# Editing a nanobody against a DUF2794 protein

The target is a DUF2794 domain-containing protein from Alphaproteobacteria, possibly shown as a single domain: MSVKLKSEFSSFQRLELHMIQSVYGRGVAAGIWKDYAIDIGQAVAVFSIYRNASEVPVYQVIKDPKLRNKQGQYRVVTQTGQILKRGDDLKQVLKSLDKFQTHLSVV

The starting binder is a nanobody: QVQLVESGGGLVQAGGSLRLSCAASGFTLSLLETHWYRQAPGKEREWVAAIGPSSGRTHYADSVKGRFTISRDNAKNTVYLQMNSLKPEDTAVYYCNVRDFGGSGPVKQYWGQGTQVTVSS

Computed backbone of the complex, before any changes:
Amino acid sequence: MSVKLKSEFSSFQRLELHMIQSVYGRGVAAGIWKDYAIDIGQAVAVFSIYRNASEVPVYQVIKDPKLRNKQGQYRVVTQTGQILKRGDDLKQVLKSLDKFQTHLSVV
Amino acid sequence: QVQLVESGGGLVQAGGSLRLSCAASGFTLSLLETHWYRQAPGKEREWVAAIGPSSGRTHYADSVKGRFTISRDNAKNTVYLQMNSLKPEDTAVYYCNVRDFGGSGPVKQYWGQGTQVTVSS
């Protein structure tokens, strides 16, 4: 079989989006961030979280299926690109964001 | 070896237009997140616009929204910044930045050398 070059699209599944958006929504309620964007690429899917829509993302959730059963297909990274958490268990990876959302913002 | 080269800067009258290019070698820009930043003399570098991998969703700073358009030509492996209705306050060195999500580690960033844009009144 010739593997002809077939671009592999990486996207978030419905359940994955539900988990990410639930964490995102708690951050919105806490006043921590205000917008998001989703980019579906040939190699990775990226969910970007913004404090304000006119700034660079403060956090990004990256899915790379090629890393499943290796270093982990999910990463949460900071604005500088540093890893907060990675792994194959999205719920565990998202805990790195969830801890910022356990307290109500006074302002 | 990887490289980003900005071009298209120059001197232009207020109200005019310029198109900046960021040409890449050693990268495939359709797989990367590409940004434009600018830095005016005596000021901190400020973010201008971004285009995402593949689908190419675009984002803009409020100061340029409606006047600037970021785009990508995958065949030429080049990202553009179309700048219309230029104002003297747009005068700056414009830098291309890419963020590479590849691999399992931190997101890697790369910068070009910049191209000067000068808008005279």
């Amino acid at each position: 079989m010739s593997v002809k070059l077939k671009s592999e699209f990486s996207s978030f599944q419905r359940l994955e989006l539900h988990m990410i958006q639930s964490v995102y929504g708690r951050g919105v309620a806490a006043g921590i961030w205000k917008d998001y964007a989703i980019d579906i690429g040939q190699a990775v899917a990226v969910f970007s979280i913004y404090r304000n829509a006119s700034e660079v993302p403060v956090y990004q959730v990256i899915k790379d299926p090629k890393l499943r059963n290796k270093q982990g297909q999910y990463r949460v990274v900071t604005q500088t690109g540093q890893i907060l958490k990675r792994g194959d268990d999205l719920k565990q990876v998202l805990k790195s964001l969830d801890k910022f959302q356990t307290h109500l913002s006074v302002v | 070896q990887v490289q980003l080269v900005e071009s298209g800067g120059g001197l232009v009258q207020a109200g005019g237009s310029l198109r900046l290019s960021c040409a890449a070698s050693g990268f495939t820009l359709s797989l990367l997140e590409t940004h434009w930043y600018r830095q005016a003399p005596g000021k901190e570098r400020e973010w201008v616009a971004a285009i995402g991998p593949s689908s190419g969703r675009t984002h803009y700073a409020d100061s340029v929204k409606g006047r600037f358009t970021i785009s990508r030509d995958n065949a030429k492996n080049t990202v553009y910044l179309q700048m219309n209705s230029l104002k003297p306050e747009d005068t700056a060195v414009y830098y291309c930045n890419v963020r590479d999500f590849g691999g399992s580690g931190p997101v890697k960033q790369y910068w070009g050398q910049g191209t000067q844009v000068t808008v005279s009144s």

The site lies mainly on the target's strands and neighbouring loops. Of the nanobody's three binding loops, CDR1 meets target Gln42 and Gln60, CDR2 lies along Ala37, Asp39 and Tyr50, and CDR3 reaches from a hydrophobic patch (Val44, Val46, Ile62) to Arg75, Gly81 and Arg86. The framework touches the target's Ser54–Val56 loop.

All structures and binding effects here come from computation, not experiment. Numbering is sequential along each chain, without an antibody scheme. Every edit is made to the binder, on the running best, which is initially the starting design.

## Design 1

The edit is arginine 99 to glutamate, in CDR3, where the arginine only grazes target Gln79. It is predicted to weaken binding greatly. No reliable pose emerges, and so slight a contact does not explain the loss, although the charge reversal may matter.

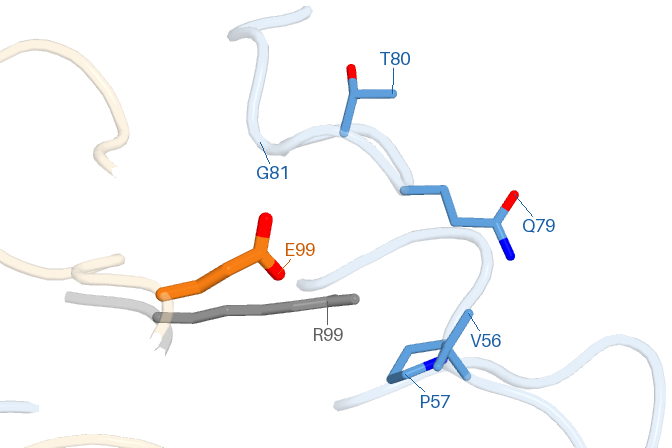
Arginine 99 (gray) to glutamate (orange), overlaid on the earlier pose, with target Gln79, Thr80 and Gly81 in blue. Throughout, dashed lines are the polar contacts of just the one model drawn; the text goes by what most predictions agree on, which may be fewer bonds.

## Design 2

The edits are glycine 52 to asparagine and proline 106 to isoleucine. The glycine brushes target Asp39, and the proline rests lightly against target Gly81, Gln82 and Ile83. The result is a poorer predicted binder. Its placement is uncertain; either edit could alter a loop's shape.

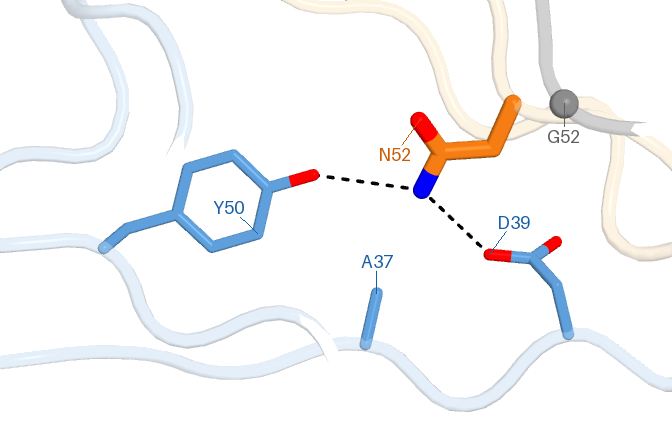
Glycine 52 to asparagine, with target Ala37, Asp39 and Tyr50.

## Design 3

Glycine 105 to leucine comes with proline 106 to serine. The backbone of Gly105 hydrogen-bonds to target Arg75, next to the proline's light contacts. Together they are expected to reduce affinity sharply. There is no trustworthy pose, but glycine allows unusual backbone angles and proline restricts them, so this turn may depend on both.

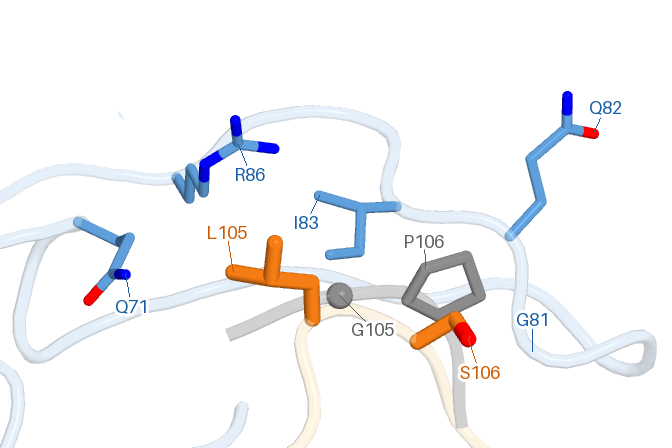
Glycine 105 to leucine and proline 106 to serine, with target Gln71, Gln82, Ile83 and Arg86.

## Design 4

This design combines arginine 57 to methionine with proline 106 to threonine. Arg57 lies against target Ala37, and Pro106 skims the target's Gly81–Ile83 loop. The pair is predicted to be very harmful. Without a dependable pose, we cannot separate the lost charge from the lost proline.

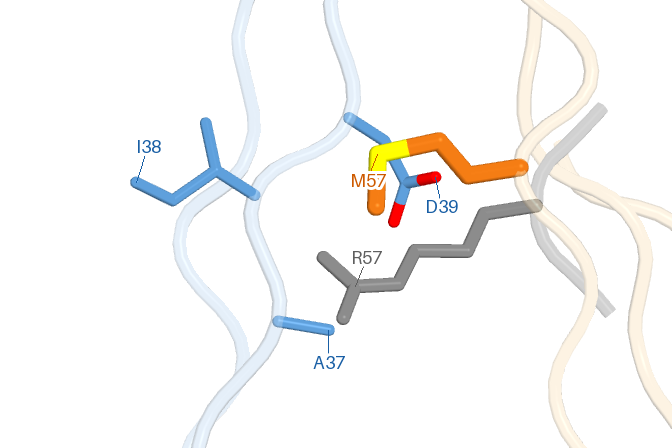
Arginine 57 to methionine, with target Ala37, Ile38 and Asp39.

## Design 5

The edits are phenylalanine 101 to tryptophan and serine 104 to methionine. Phe101 nestles against target Val44, Val46, Gln60 and Ile62, its backbone bonded to Arg75. Ser104 touches target Gln71 and bonds through its backbone to Arg86. This is a far poorer predicted binder. It cannot be placed with confidence, and the larger side chains may crowd CDR3.

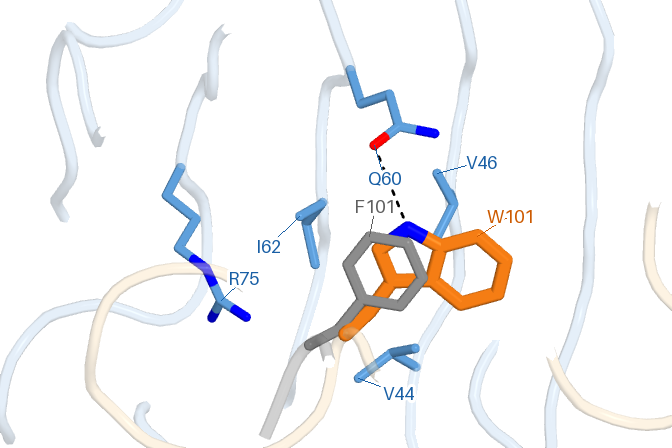
Phenylalanine 101 to tryptophan, with target Val44, Val46, Gln60, Ile62 and Arg75.

## Design 6

Proline 106 to glycine is made alone, removing the ring that skims target Gly81, Gln82 and Ile83. It is predicted to weaken binding. Glycine still brushes Gly81 and Ile83, and binder Gln109 gains a hydrogen bond to the backbone of target Thr80. Since little contact is lost, proline's value probably lies in stiffening the loop.

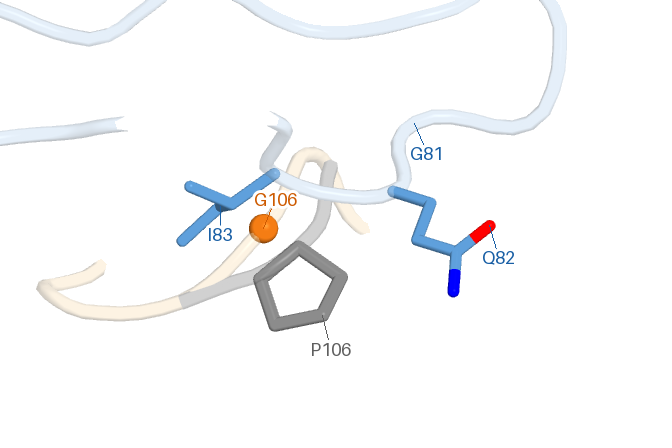
Proline 106 to glycine, with target Gly81, Gln82 and Ile83.

## Design 7

Histidine 35 to leucine accompanies glycine 105 to serine. The histidine just reaches target Val56, while the glycine's backbone bonds to target Arg75. We expect these edits to reduce affinity greatly. No convincing pose results. Position 105 may not accept even a small side chain, though the histidine edit could also be responsible.

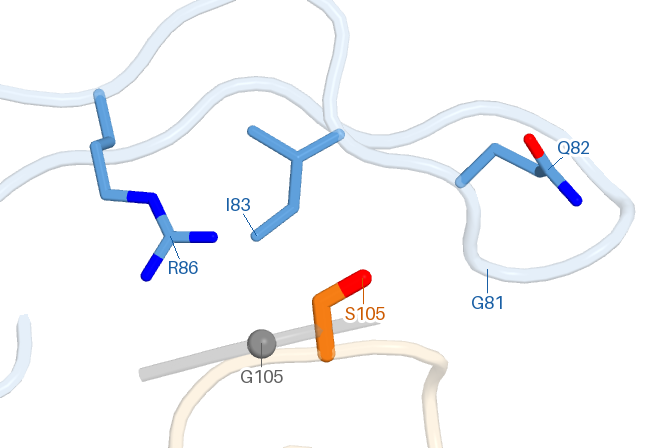
Glycine 105 to serine, with target Gly81, Gln82, Ile83 and Arg86.

## Design 8

The edits are glycine 102 to aspartate and serine 104 to threonine. Gly102 grazes target Arg75, and Ser104 meets target Gln71 and Arg86. The combination is predicted to be very harmful. The pose is unresolved, so nothing shows aspartate pairing with the arginine. Either its charge or threonine's branching might disturb the turn.

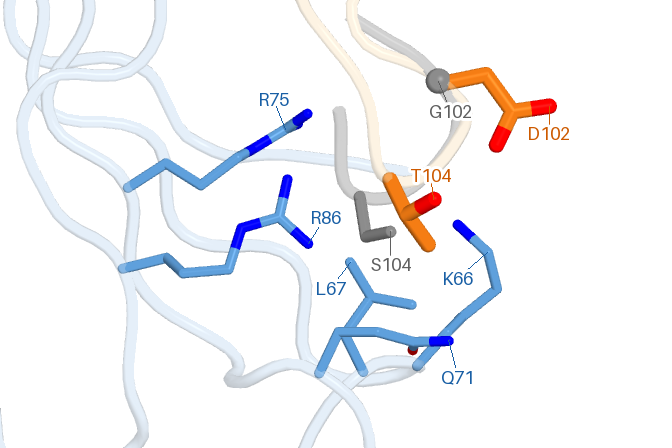
Serine 104 to threonine and glycine 102 to aspartate, with target Leu67, Gln71, Arg75 and Arg86.

## Design 9

Leucine 31 to aspartate is paired with glycine 102 to serine. The leucine, in CDR1, rests on target Gln42, and the glycine grazes target Arg75. This is a better predicted binder, and both edits enter the running best. The new residues only brush those same partners, while binder Pro53 gains packing against target Gly41. Aspartate may suit this polar edge, but neither edit is tested alone.

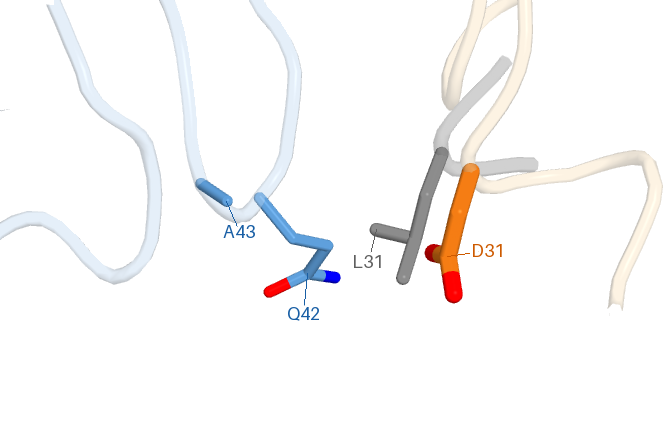
Leucine 31 to aspartate, with target Gln42 and Ala43.

## Design 10

The edits are glycine 105 to isoleucine and glutamine 109 to serine. Gly105 bonds to target Arg75, and Gln109 to the backbone of target Thr80. They are predicted to weaken binding severely. No credible pose is found. Every replacement of Gly105 so far fares badly, suggesting that the turn needs glycine, though each comes with another edit.

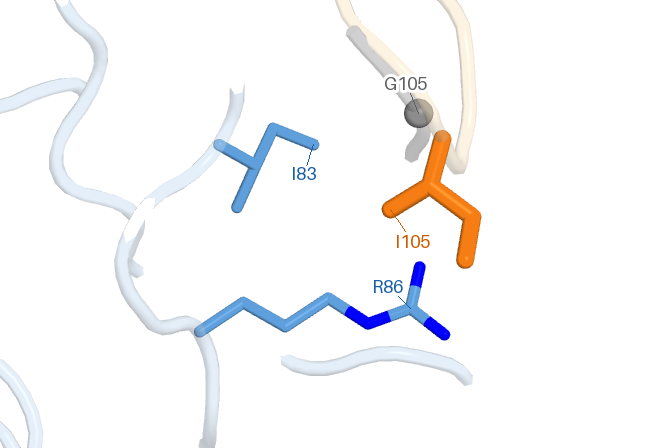
Glycine 105 to isoleucine, with target Ile83 and Arg86.

## Design 11

Serine 102 to glycine, a reversion beside target Arg75, joins proline 106 to lysine beside the target's Gly81–Ile83 loop. Both old contacts are light. The edits are expected to reduce affinity. Lysine lies against target Gln82 and glycine still grazes Arg75, but binder Pro53 leaves target Gly41. The added contact may not repay a looser loop.

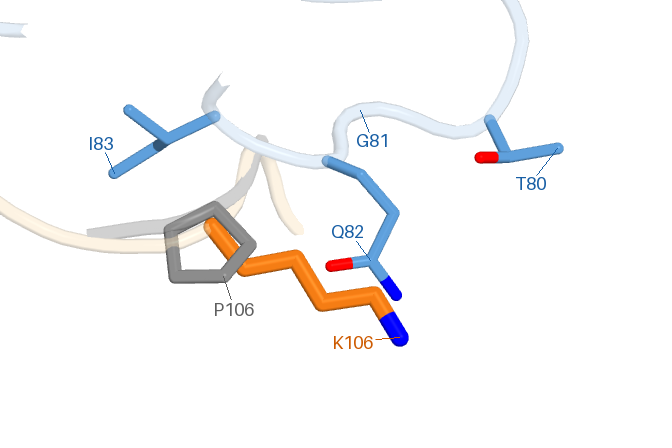
Proline 106 to lysine, with target Thr80, Gly81, Gln82 and Ile83.

## Design 12

The edits are glycine 103 to leucine and proline 106 to asparagine. Gly103 bonds through its backbone to target Arg75, and Pro106 skims target Gly81–Ile83. A poorer predicted binder results. The Arg75 bond survives, and asparagine touches target Gln82 and bonds to the Ile83 backbone. Binder Arg99 gains a bond to target Thr78, while binder Asp62 loses packing on target Ser54. Loop shape may outweigh the added bonds.

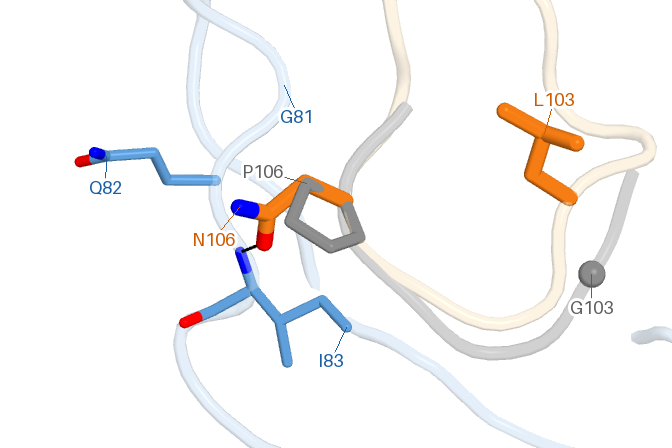
Proline 106 to asparagine and glycine 103 to leucine, with target Gly81, Gln82 and Ile83.

## Design 13

Glycine 103 to serine comes with glutamine 109 to asparagine. The old residues bond to target Arg75 and the Thr80 backbone, respectively. The pair is predicted to be harmful. Both bonds persist and binder Arg99 reaches the backbone of target Thr78, but binder Phe101 loses contact with target Gln60. A small shift of CDR3 could be the cost.

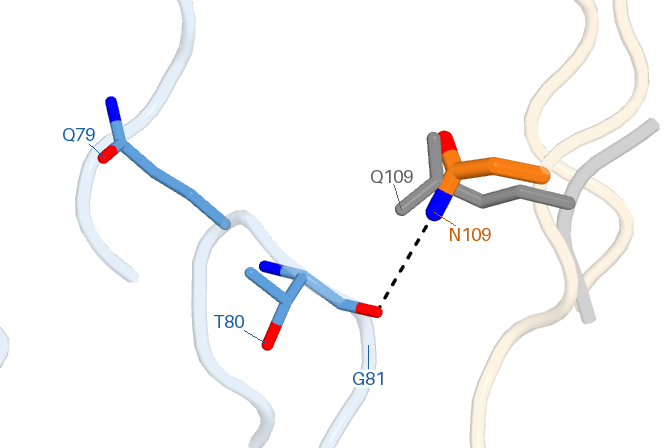
Glutamine 109 to asparagine, with target Gln79, Thr80 and Gly81.

## Design 14

The edits are glycine 52 to glutamate, beside target Asp39, and phenylalanine 101 to leucine, on the hydrophobic patch. They are predicted to be roughly harmless, and the running best stays. Glutamate bonds to target Tyr50 but brings its negative charge against Asp39, which gains bonds from binder Ser54 and Ser55. Leucine keeps target Val46, Ile62 and Arg75 but loses Val44 and Gln60. Gains and losses may cancel.

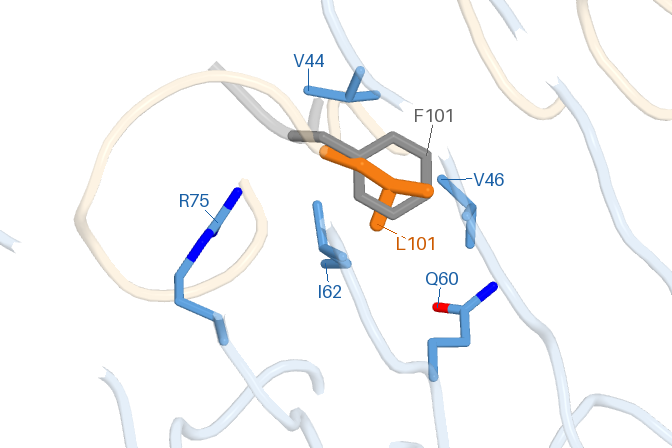
Phenylalanine 101 to leucine, with target Val44, Val46, Gln60, Ile62 and Arg75.

## Design 15

Phenylalanine 101 to tryptophan is combined with glycine 103 to asparagine. Both old residues bond to target Arg75 through their backbones, and the phenylalanine covers the patch. These edits are expected to reduce affinity. The backbone bonds remain, and tryptophan touches target Val44, Val46 and Ile62 but not Gln60. The larger ring may fit less well, or the loop may need its glycine.

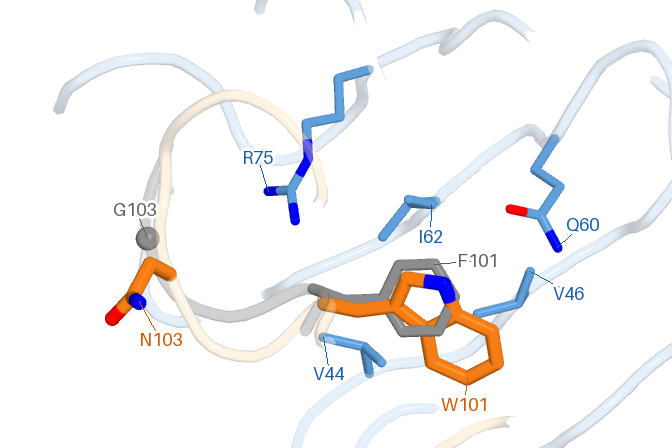
Phenylalanine 101 to tryptophan and glycine 103 to asparagine, with target Val44, Val46, Gln60, Ile62 and Arg75.

## Design 16

The edit is leucine 32 to alanine, at a CDR1 position with no lasting target contact. It is predicted to strengthen binding greatly and becomes the running best. Alanine makes no steady contact either, but neighbouring Asp31 now packs against target Gln42 and bonds to the backbones of Gln42 and Ala43. Removing bulk probably lets CDR1 settle against the target.

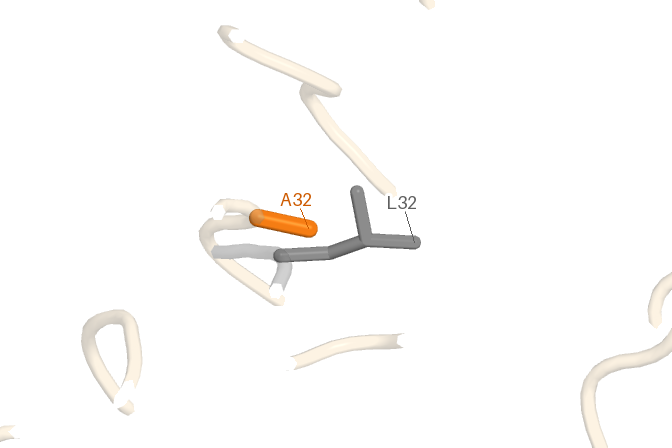
Leucine 32 to alanine, with no target residue near enough to draw.

## Design 17

The edits are serine 30 to threonine and proline 53 to methionine. Ser30 hydrogen-bonds to target Gln42, and Pro53 rests on target Asp39 and Gly41. They are expected to enhance affinity, and both are carried forward.

Thr30 pairs backbone to backbone with Gln42. Met53 bonds through its backbone to Asp39 and lies across target Asp39, Ile40, Gly41, Val44 and Val46. Binder Glu33 also escapes the like charge of Asp39. Methionine's long, flexible side chain plausibly suits the patch, though the edits share the credit.

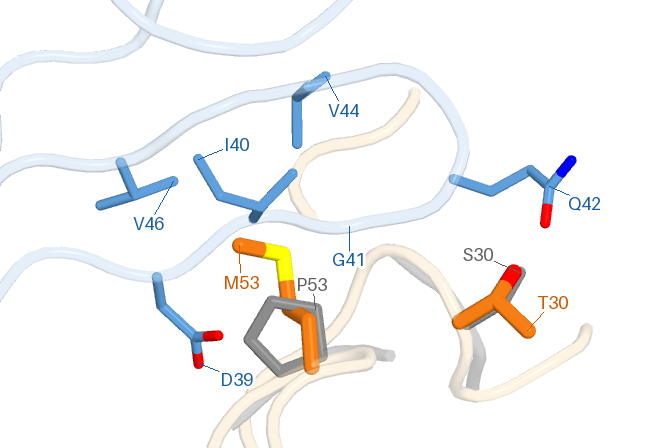
Proline 53 to methionine and serine 30 to threonine, with target Asp39 to Gln42, Val44 and Val46.

## Design 18

Glutamate 33 to isoleucine accompanies serine 54 to proline. Glu33 bonds to target Gln60, while binder Ser54 pairs with the backbone of target Ile40 and touches Gly41. The result is a much poorer predicted binder. Isoleucine meets target Asp39 and Val46, and proline meets target Phe9, but the old bonds vanish, as do those from binder Thr30 to Gln42 and Asp31 to Val44. Proline lacks a backbone NH and isoleucine a polar tip, so either could undo this network.

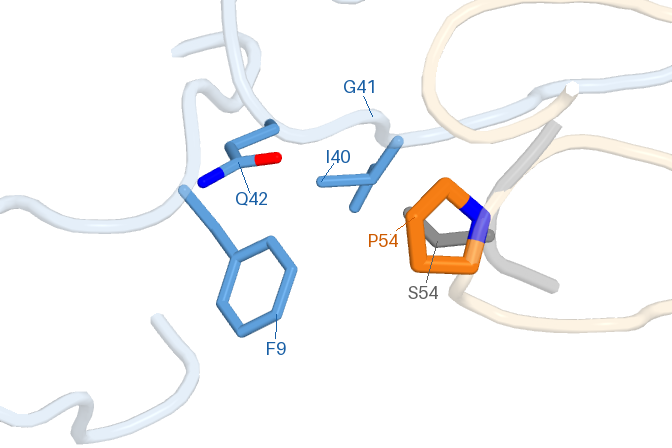
Serine 54 to proline, with target Phe9, Ile40, Gly41 and Gln42.

## Design 19

The edit is phenylalanine 101 to isoleucine. The ring now sits on target Val46, Gln60 and Ile62, with its backbone bonded to Arg75. The edit is predicted to be very harmful. Isoleucine keeps that bond and touches Val44, Val46 and Ile62, but loses Gln60, and CDR1 loses its bonds to target Gln42 and Ala43. Since leucine is tolerated in Design 14, albeit with another edit, isoleucine's branching near the backbone may be the trouble.

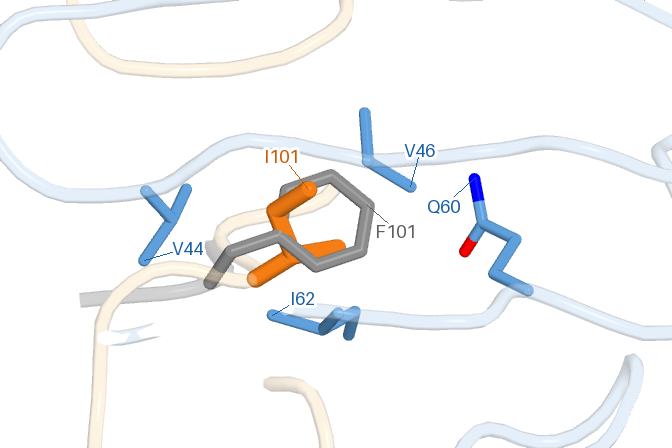
Phenylalanine 101 to isoleucine, with target Val44, Val46, Gln60 and Ile62.

## What this target wants from a binder

The overall best is Design 17, a far better predicted binder than the start, with a confidently modelled interface. It carries Thr30, Asp31, Ala32, Met53 and Ser102: QVQLVESGGGLVQAGGSLRLSCAASGFTLTDAETHWYRQAPGKEREWVAAIGMSSGRTHYADSVKGRFTISRDNAKNTVYLQMNSLKPEDTAVYYCNVRDFSGSGPVKQYWGQGTQVTVSS

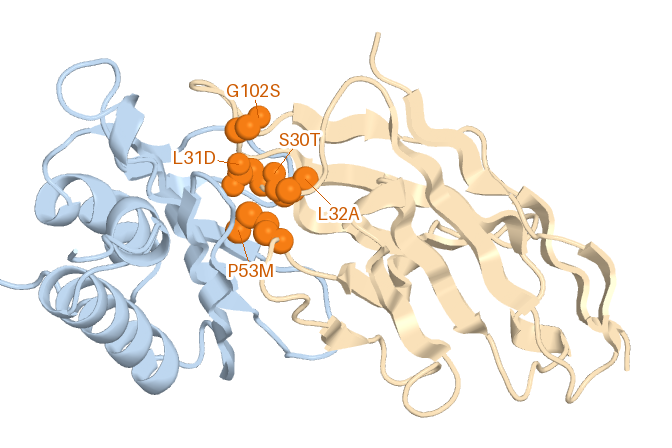
The final complex, with the target pale blue, the binder pale orange and the changed side chains as orange spheres.

The predictions favor hydrophobic cover for the target's Val44, Val46 and Ile62, supplied by binder Met53 and the ring of Phe101. Around it they favor hydrogen bonds: binder Asp31 to the backbone of target Gln42–Val44, Glu33 and Arg99 to target Gln60, and binder Ser54 and Ser55 to target Ile40 and Asp39. A small residue at binder position 32 appears to help CDR1 make its bonds.

In CDR3, the predictions favor keeping Gly103, Ser104, Gly105 and Pro106, a turn that presents its backbone to target Arg75 and Arg86, with Val107 and Gln109 holding the Gln79–Gly81 loop. They disfavor glutamate at 99, isoleucine at 101 and glycine at 106. Paired edits also warn, less decisively, against side chains at 103 and 105, tryptophan at 101, and trading polar residues at 33 and 54 for nonpolar ones.